Q: What is the target, and where does the binder sit?

A: It is a putative Fis-like DNA-binding protein from Gammaproteobacteria. A 93-residue minibinder lays its second and third helices against a patch of helices and loops rich in arginine and lysine.

Q: The target sequence is: MNTEALLRKVEPVTDSSEQNNLLTPSESSQTLRDSVEKALQNYFDHLDGQPVVDIYDMVLSEVEAPLLETVMKYTRDNQTKASIVLGLNRGTLRKKLKQYGML

The starting binder is: SRLELIRQLLEELVEAAGNPGVPDEEIEARIDRILIQMFFLSEEMVAEDPSYEPLAEELGPIDNQVSAAADEGNYDRAIELLEEILAKLEAAQ

A model of the two together, with the target as the first chain:
Amino acid sequence: MNTEALLRKVEPVTDSSEQNNLLTPSESSQTLRDSVEKALQNYFDHLDGQPVVDIYDMVLSEVEAPLLETVMKYTRDNQTKASIVLGLNRGTLRKKLKQYGML
Amino acid sequence: SRLELIRQLLEELVEAAGNPGVPDEEIEARIDRILIQMFFLSEEMVAEDPSYEPLAEELGPIDNQVSAAADEGNYDRAIELLEEILAKLEAAQ
């Protein structure tokens, strides 16, 4: 997607060309990249003089937690399958799951 | 065959786990490799005959228990569970 003027899903016969990313655009027509950029811009715009520190882990965790949760649901809690889907070894996956309280 | 590879890897794991000179990191990597091979074997079986789907679903919780035992450093328990998975896969062949 697609312009925001009309929040319509792209029909299969209508090529949006914007569908070459990790996520199929939703009704809001935003990619994951667009969403992260917009969220960060809004964050920076509302600091009111507060110092900006340690945002790397904050931003990555906002993406990584739902990624892990969604994949674990998709694999019906099968950790080996989830590790294969994610491209992480089993130990790394389990470490991350513990980090987010998902074990 | 993949089943024969799994048997060989499990025998090697047992030998490595009984050797105090083998670091835990290596034992865990050997467990990872076996779990991956068992998953691929179950996937191959389901692809050839969907009636194996209940078996594949049964193995998932046991697979997670192997990982939990390994996290605790309880490699004897992890091996016992891997032998249970192997026995189920062998019985299905």

What holds them together?

A: The binder's Ile36, Phe39 and Phe40 gather around target Ile84, while acidic side chains pair with target Arg76, Arg90, Arg94 and Lys98. Binder Asp63 and Asn64 add hydrogen bonds. All structures and binding changes here are computed, with no measurement to confirm them.

Q: Taking that binder as the parent sequence, what does D63I do?

A: It gives a large predicted loss. Asp63, in helix 3, hydrogen-bonds to target Thr80. Isoleucine cannot make that bond, and the mutant has no reliable bound structure to show what else changes.

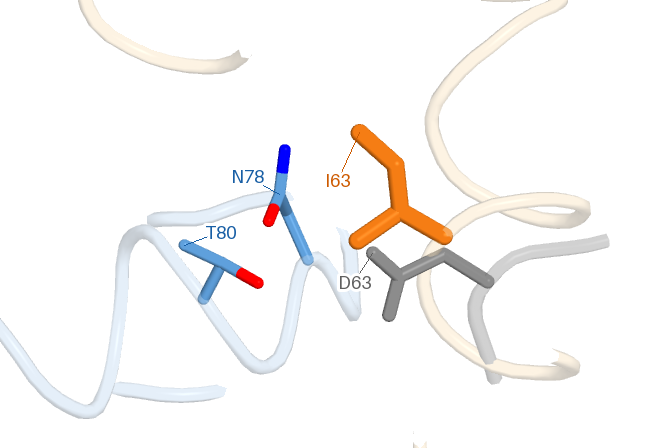
D63I beside target Asn78 and Thr80, with the old side chain gray, the new one orange and target residues blue. Throughout, dashed lines are the polar contacts of just the one model drawn; the text counts only contacts that most of the models share.

Q: And N64D next door?

A: Predicted binding is sharply reduced. Asn64 hydrogen-bonds to the backbone of target Asp77 and Gln79, whereas the mutant cannot be placed with confidence. Aspartate lacks the amide's hydrogen-bond donor, which this backbone probably needs.

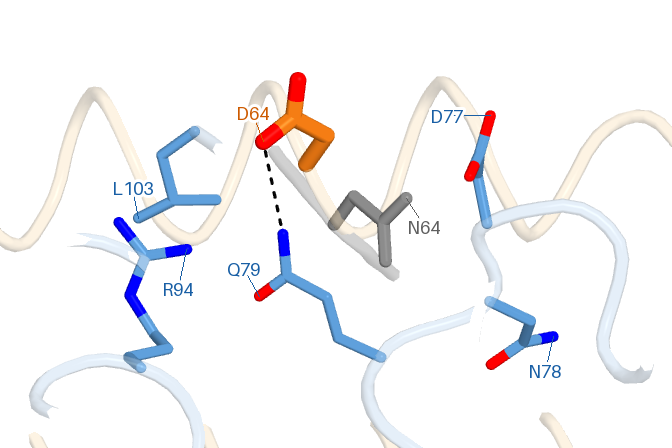
N64D with target Asp77, Asn78, Gln79 and Arg94.

Q: What about L35W in helix 2?

A: It is predicted to be strongly deleterious. Leu35 only grazes target Thr80 and Arg90, and with tryptophan no convincing complex emerges. There may be too little room for the rings.

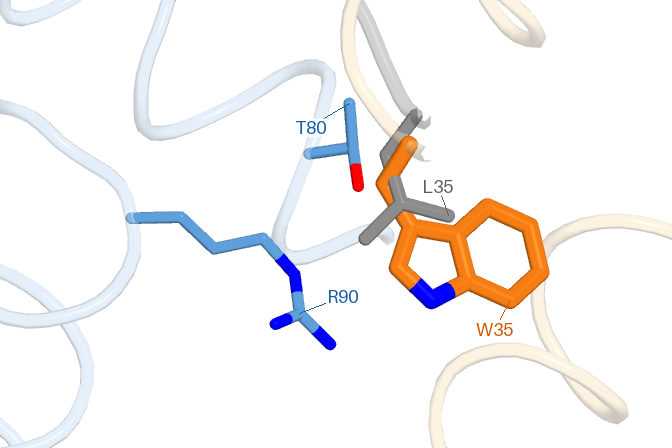
L35W near target Thr80 and Arg90.

Q: How does F39R fare?

A: This mutant is expected to be a much weaker binder. Phe39 rests against target Lys81 and Ile84, while arginine leaves the binding mode uncertain. A positive charge beside that lysine is plausibly repelled.

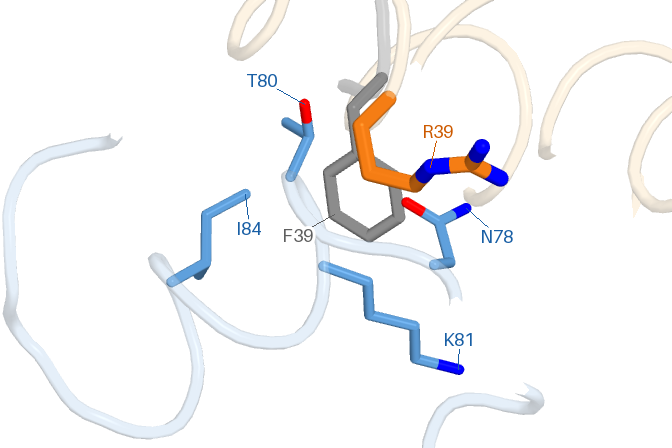
F39R with target Thr80, Lys81 and Ile84.

Q: What happens with E28Y?

A: There is a predicted loss. Glu28, in helix 2, only brushes target Arg90, and the mutant's placement is unreliable. So light a contact explains little, though a negative charge near the arginine may help.

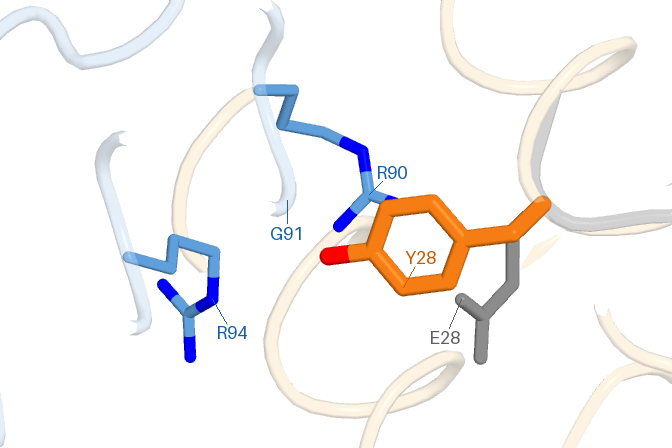
E28Y laid onto the parent's pose, near target Arg90, Gly91 and Arg94.

Q: And F39L?

A: Predicted binding is improved, and this becomes the parent sequence. Leu39 keeps the contact with target Lys81 but leans on Thr80 instead of Ile84. Salt bridges also appear from binder Glu28 to target Arg90 and from binder Glu43 to target Lys81. The smaller nonpolar side chain may let helix 2 settle more snugly.

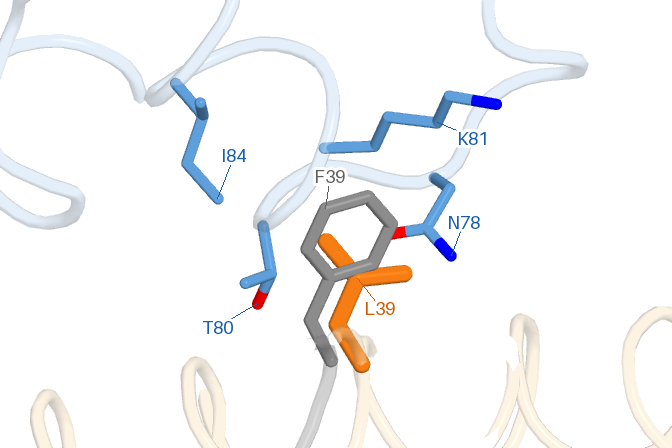
F39L with target Thr80, Lys81 and Ile84.

Q: What does N64D do on this new parent?

A: It is predicted to be deleterious here too. Asp64 hydrogen-bonds to target Gln79 and pairs with Arg94, but gives up the backbone bonds. Elsewhere, binder Asp63 replaces Glu28 in a salt bridge to target Arg90, and binder Ile36 shifts from target Ile84 to Thr80. The new contacts apparently fail to compensate.

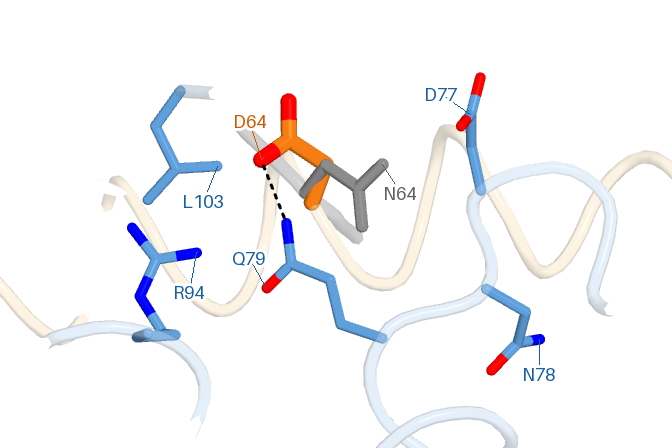
N64D among target Asp77, Gln79 and Arg94.

Q: How about L35Y?

A: The result is a large predicted loss. Leucine's light touch on target Thr80 and Arg90 gives way to an uncertain complex. As with tryptophan, aromatic bulk seems to fit poorly.

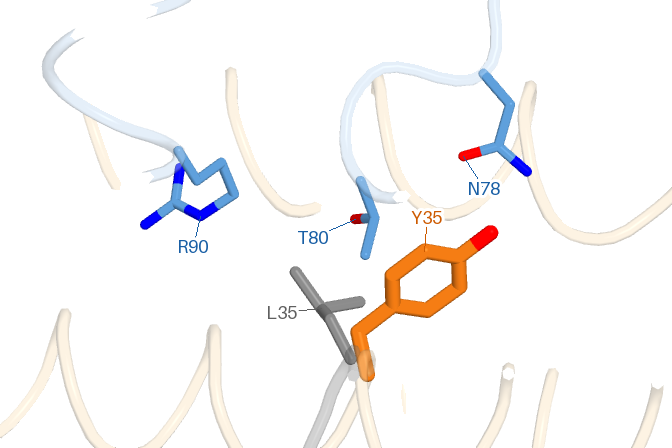
L35Y overlaid on the parent's pose, beside target Asn78, Thr80 and Arg90.

Q: What is the effect of E53D?

A: Predicted binding is essentially unchanged, so the parent stays. Glu53, in helix 3, forms a salt bridge with target Arg76, while the shorter aspartate makes no lasting contact. That bridge looks dispensable, perhaps because binder Glu57 also engages the arginine.

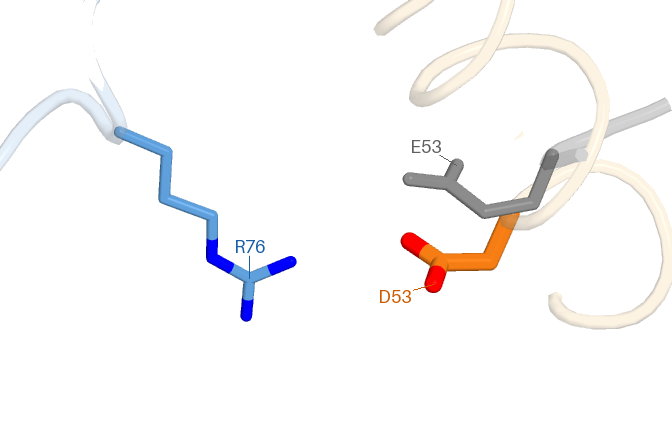
E53D with target Arg76.

Q: And N64R?

A: A much weaker binder is expected. Arg64 lies against target Asp77 and forms a salt bridge with it, but the backbone hydrogen bonds disappear. Binder Glu28 and Glu43 lose their salt bridges, although Asp63 gains one. The long side chain probably nudges the interface out of register.

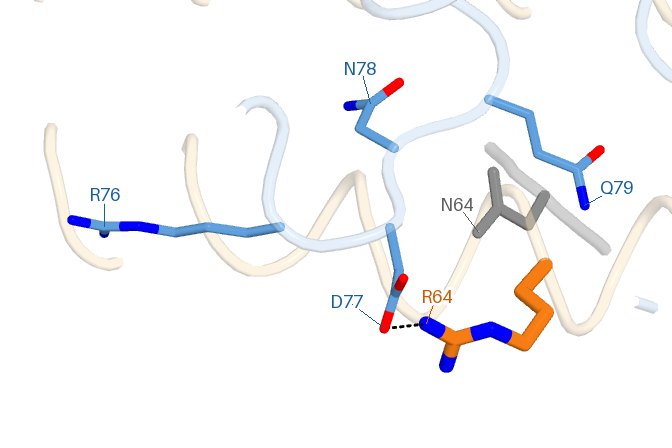
N64R beside target Arg76, Asp77, Asn78 and Gln79.

Q: What does D63M do?

A: It brings a predicted gain and joins F39L in the parent sequence. The hydrogen bond to target Thr80 goes, and Met63 only skims target Asn78 and Thr80, so the contacts do not explain the result. Flexible methionine may fit where branched isoleucine does not, though those substitutions sit on different parents.

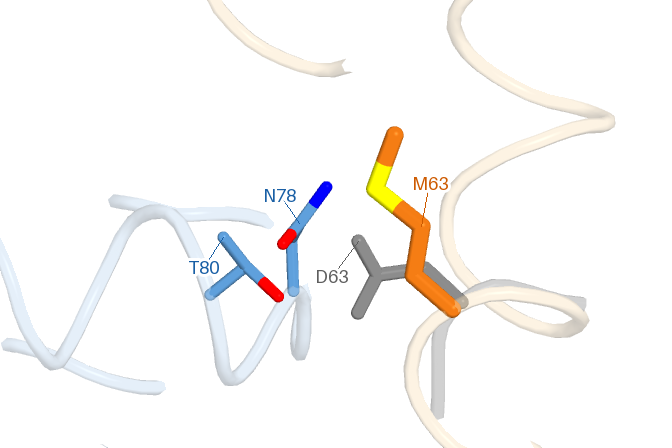
D63M near target Asn78 and Thr80.

Q: How does N64Q compare with that parent?

A: Predicted binding is greatly reduced. Glutamine keeps the amide, yet the mutant finds no dependable docking position. One extra methylene probably spoils the geometry that lets Asn64 bond to the backbone of target Asp77 and Gln79.

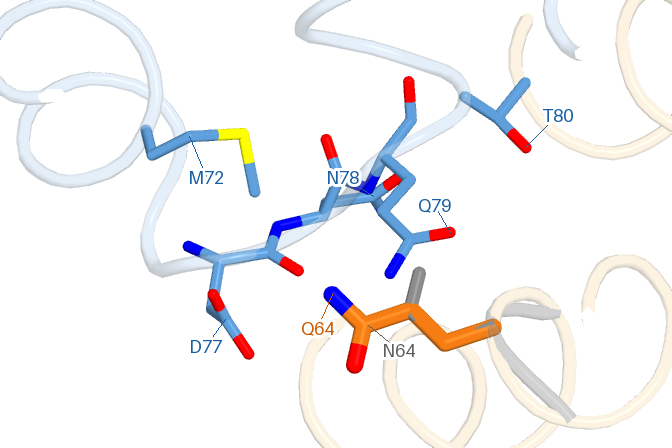
N64Q laid onto the parent's pose, with target Asp77, Asn78 and Gln79.

Q: What about S67D?

A: The substitution is predicted to be deleterious. Ser67, in helix 3, sits against target Arg90. Aspartate keeps that contact, adds a salt bridge to it and touches target Arg94, so the contacts alone do not account for the outcome. Stripping water from the carboxylate might cost more than the pairing returns.

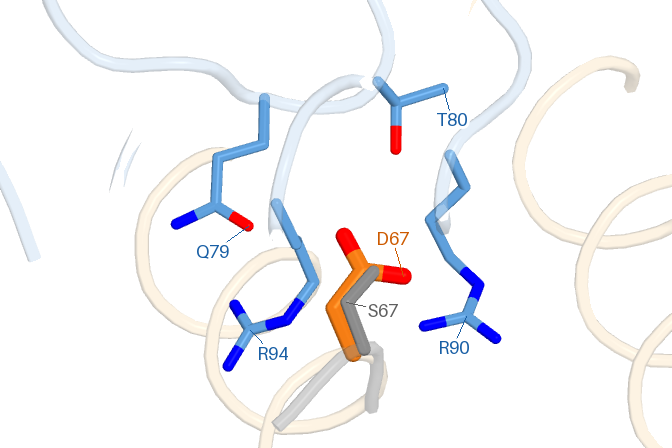
S67D with target Arg90 and Arg94.

Q: And G60I?

A: It is predicted to be neutral and is not carried forward. Gly60, in helix 3, hardly reaches target Asn78. Isoleucine packs against it, and binder Met63 settles onto target Thr80, but the added contact seems to count for little.

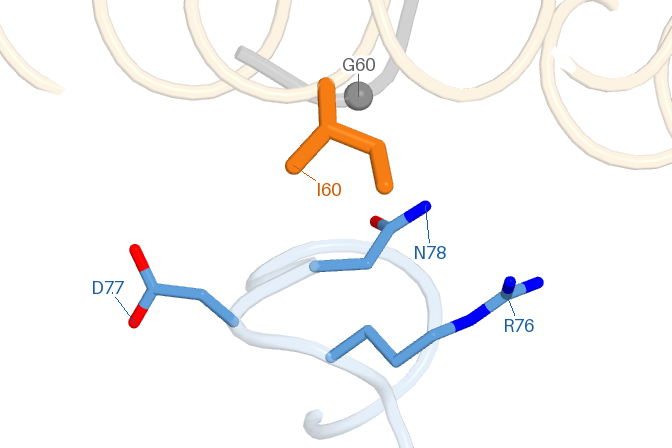
G60I beside target Arg76, Asp77 and Asn78.

Q: What follows from E43K?

A: A large predicted loss follows. Glu43, in helix 2, pairs with target Lys81, and the mutant has no trustworthy bound arrangement. Reversing the charge likely turns attraction into repulsion.

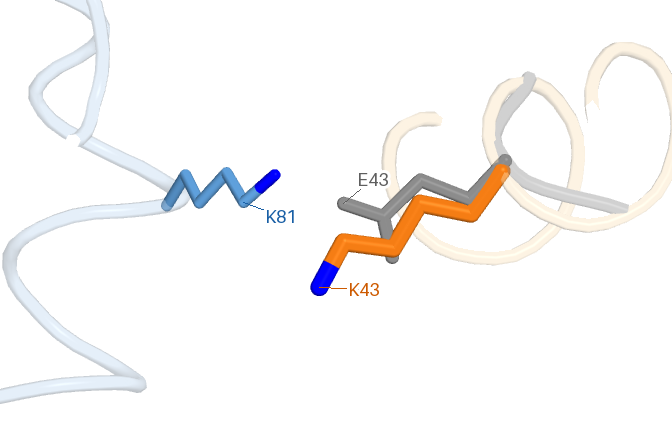
E43K overlaid on the parent's pose, near target Lys81.

Q: How does I36P fare?

A: It is expected to be a stronger binder and becomes the parent sequence. Pro36 touches target Ile84 as isoleucine does, and binder Asp32 gains a hydrogen bond to target Asn89. Proline usually disrupts helices, but here it may adjust helix 2 in a way that helps Asp32, one turn earlier.

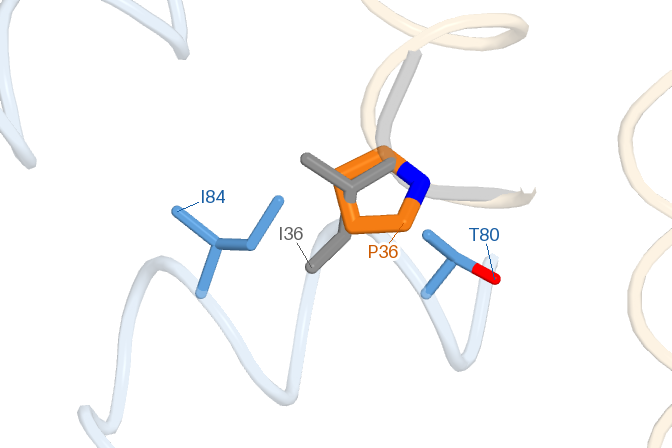
I36P with the old binder laid onto the new pose, beside target Thr80 and Ile84.

Q: And D32Q?

A: Predicted binding is much reduced. Asp32 hydrogen-bonds to target Asn89 and lies against Arg90 in a salt bridge. Glutamine still touches the asparagine and bonds to the arginine's backbone, so the missing charge pair is the likely cause.

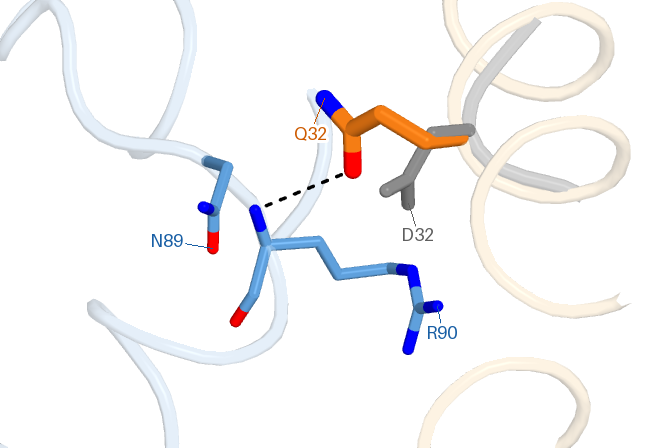
D32Q with target Asn89 and Arg90.

Q: Which design ranks highest overall?

A: I36P+F39L+D63M, which has a confidently modelled interface and a large predicted gain over the start. Its sequence is: SRLELIRQLLEELVEAAGNPGVPDEEIEARIDRILPQMLFLSEEMVAEDPSYEPLAEELGPIMNQVSAAADEGNYDRAIELLEEILAKLEAAQ

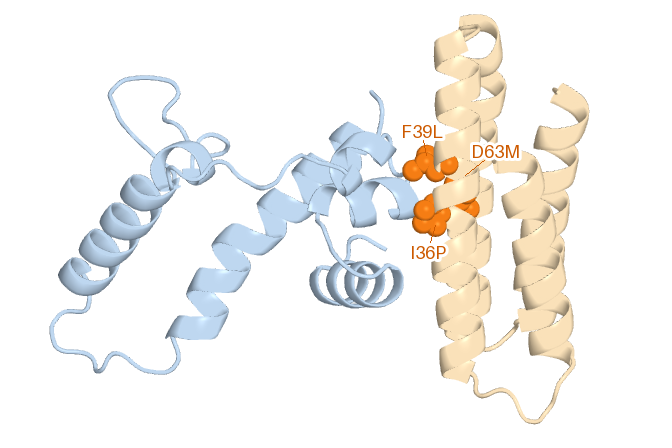
The whole final complex, with the target pale blue, the binder pale orange and the side chains that differ from the start as orange spheres.

Q: What does this target want from a binder?

A: The predictions favor well-placed acids on helix 2: Asp32, and probably Glu28, facing target Arg90, and Glu43 facing target Lys81. Between them they favor compact nonpolar side chains, with Pro36 on target Ile84 and Leu39 on target Thr3, Thr80 and Lys81.

On helix 3 they favor asparagine at 64, whose short amide bonds to the target's backbone, and methionine at 63, for unclear reasons. Binder Phe40 also covers target Leu7 and Ile84, and binder Glu57 and Asp71 meet basic target residues, though no substitution tests these three. Positions 53 and 60 tolerate the changes tried.

The predictions argue against aromatic bulk at 35, positive charge at 39 or 43, isoleucine at 63, and replacing Asp32 or Asn64. They also disfavor aspartate at 67, so even on this basic surface an extra salt bridge need not help.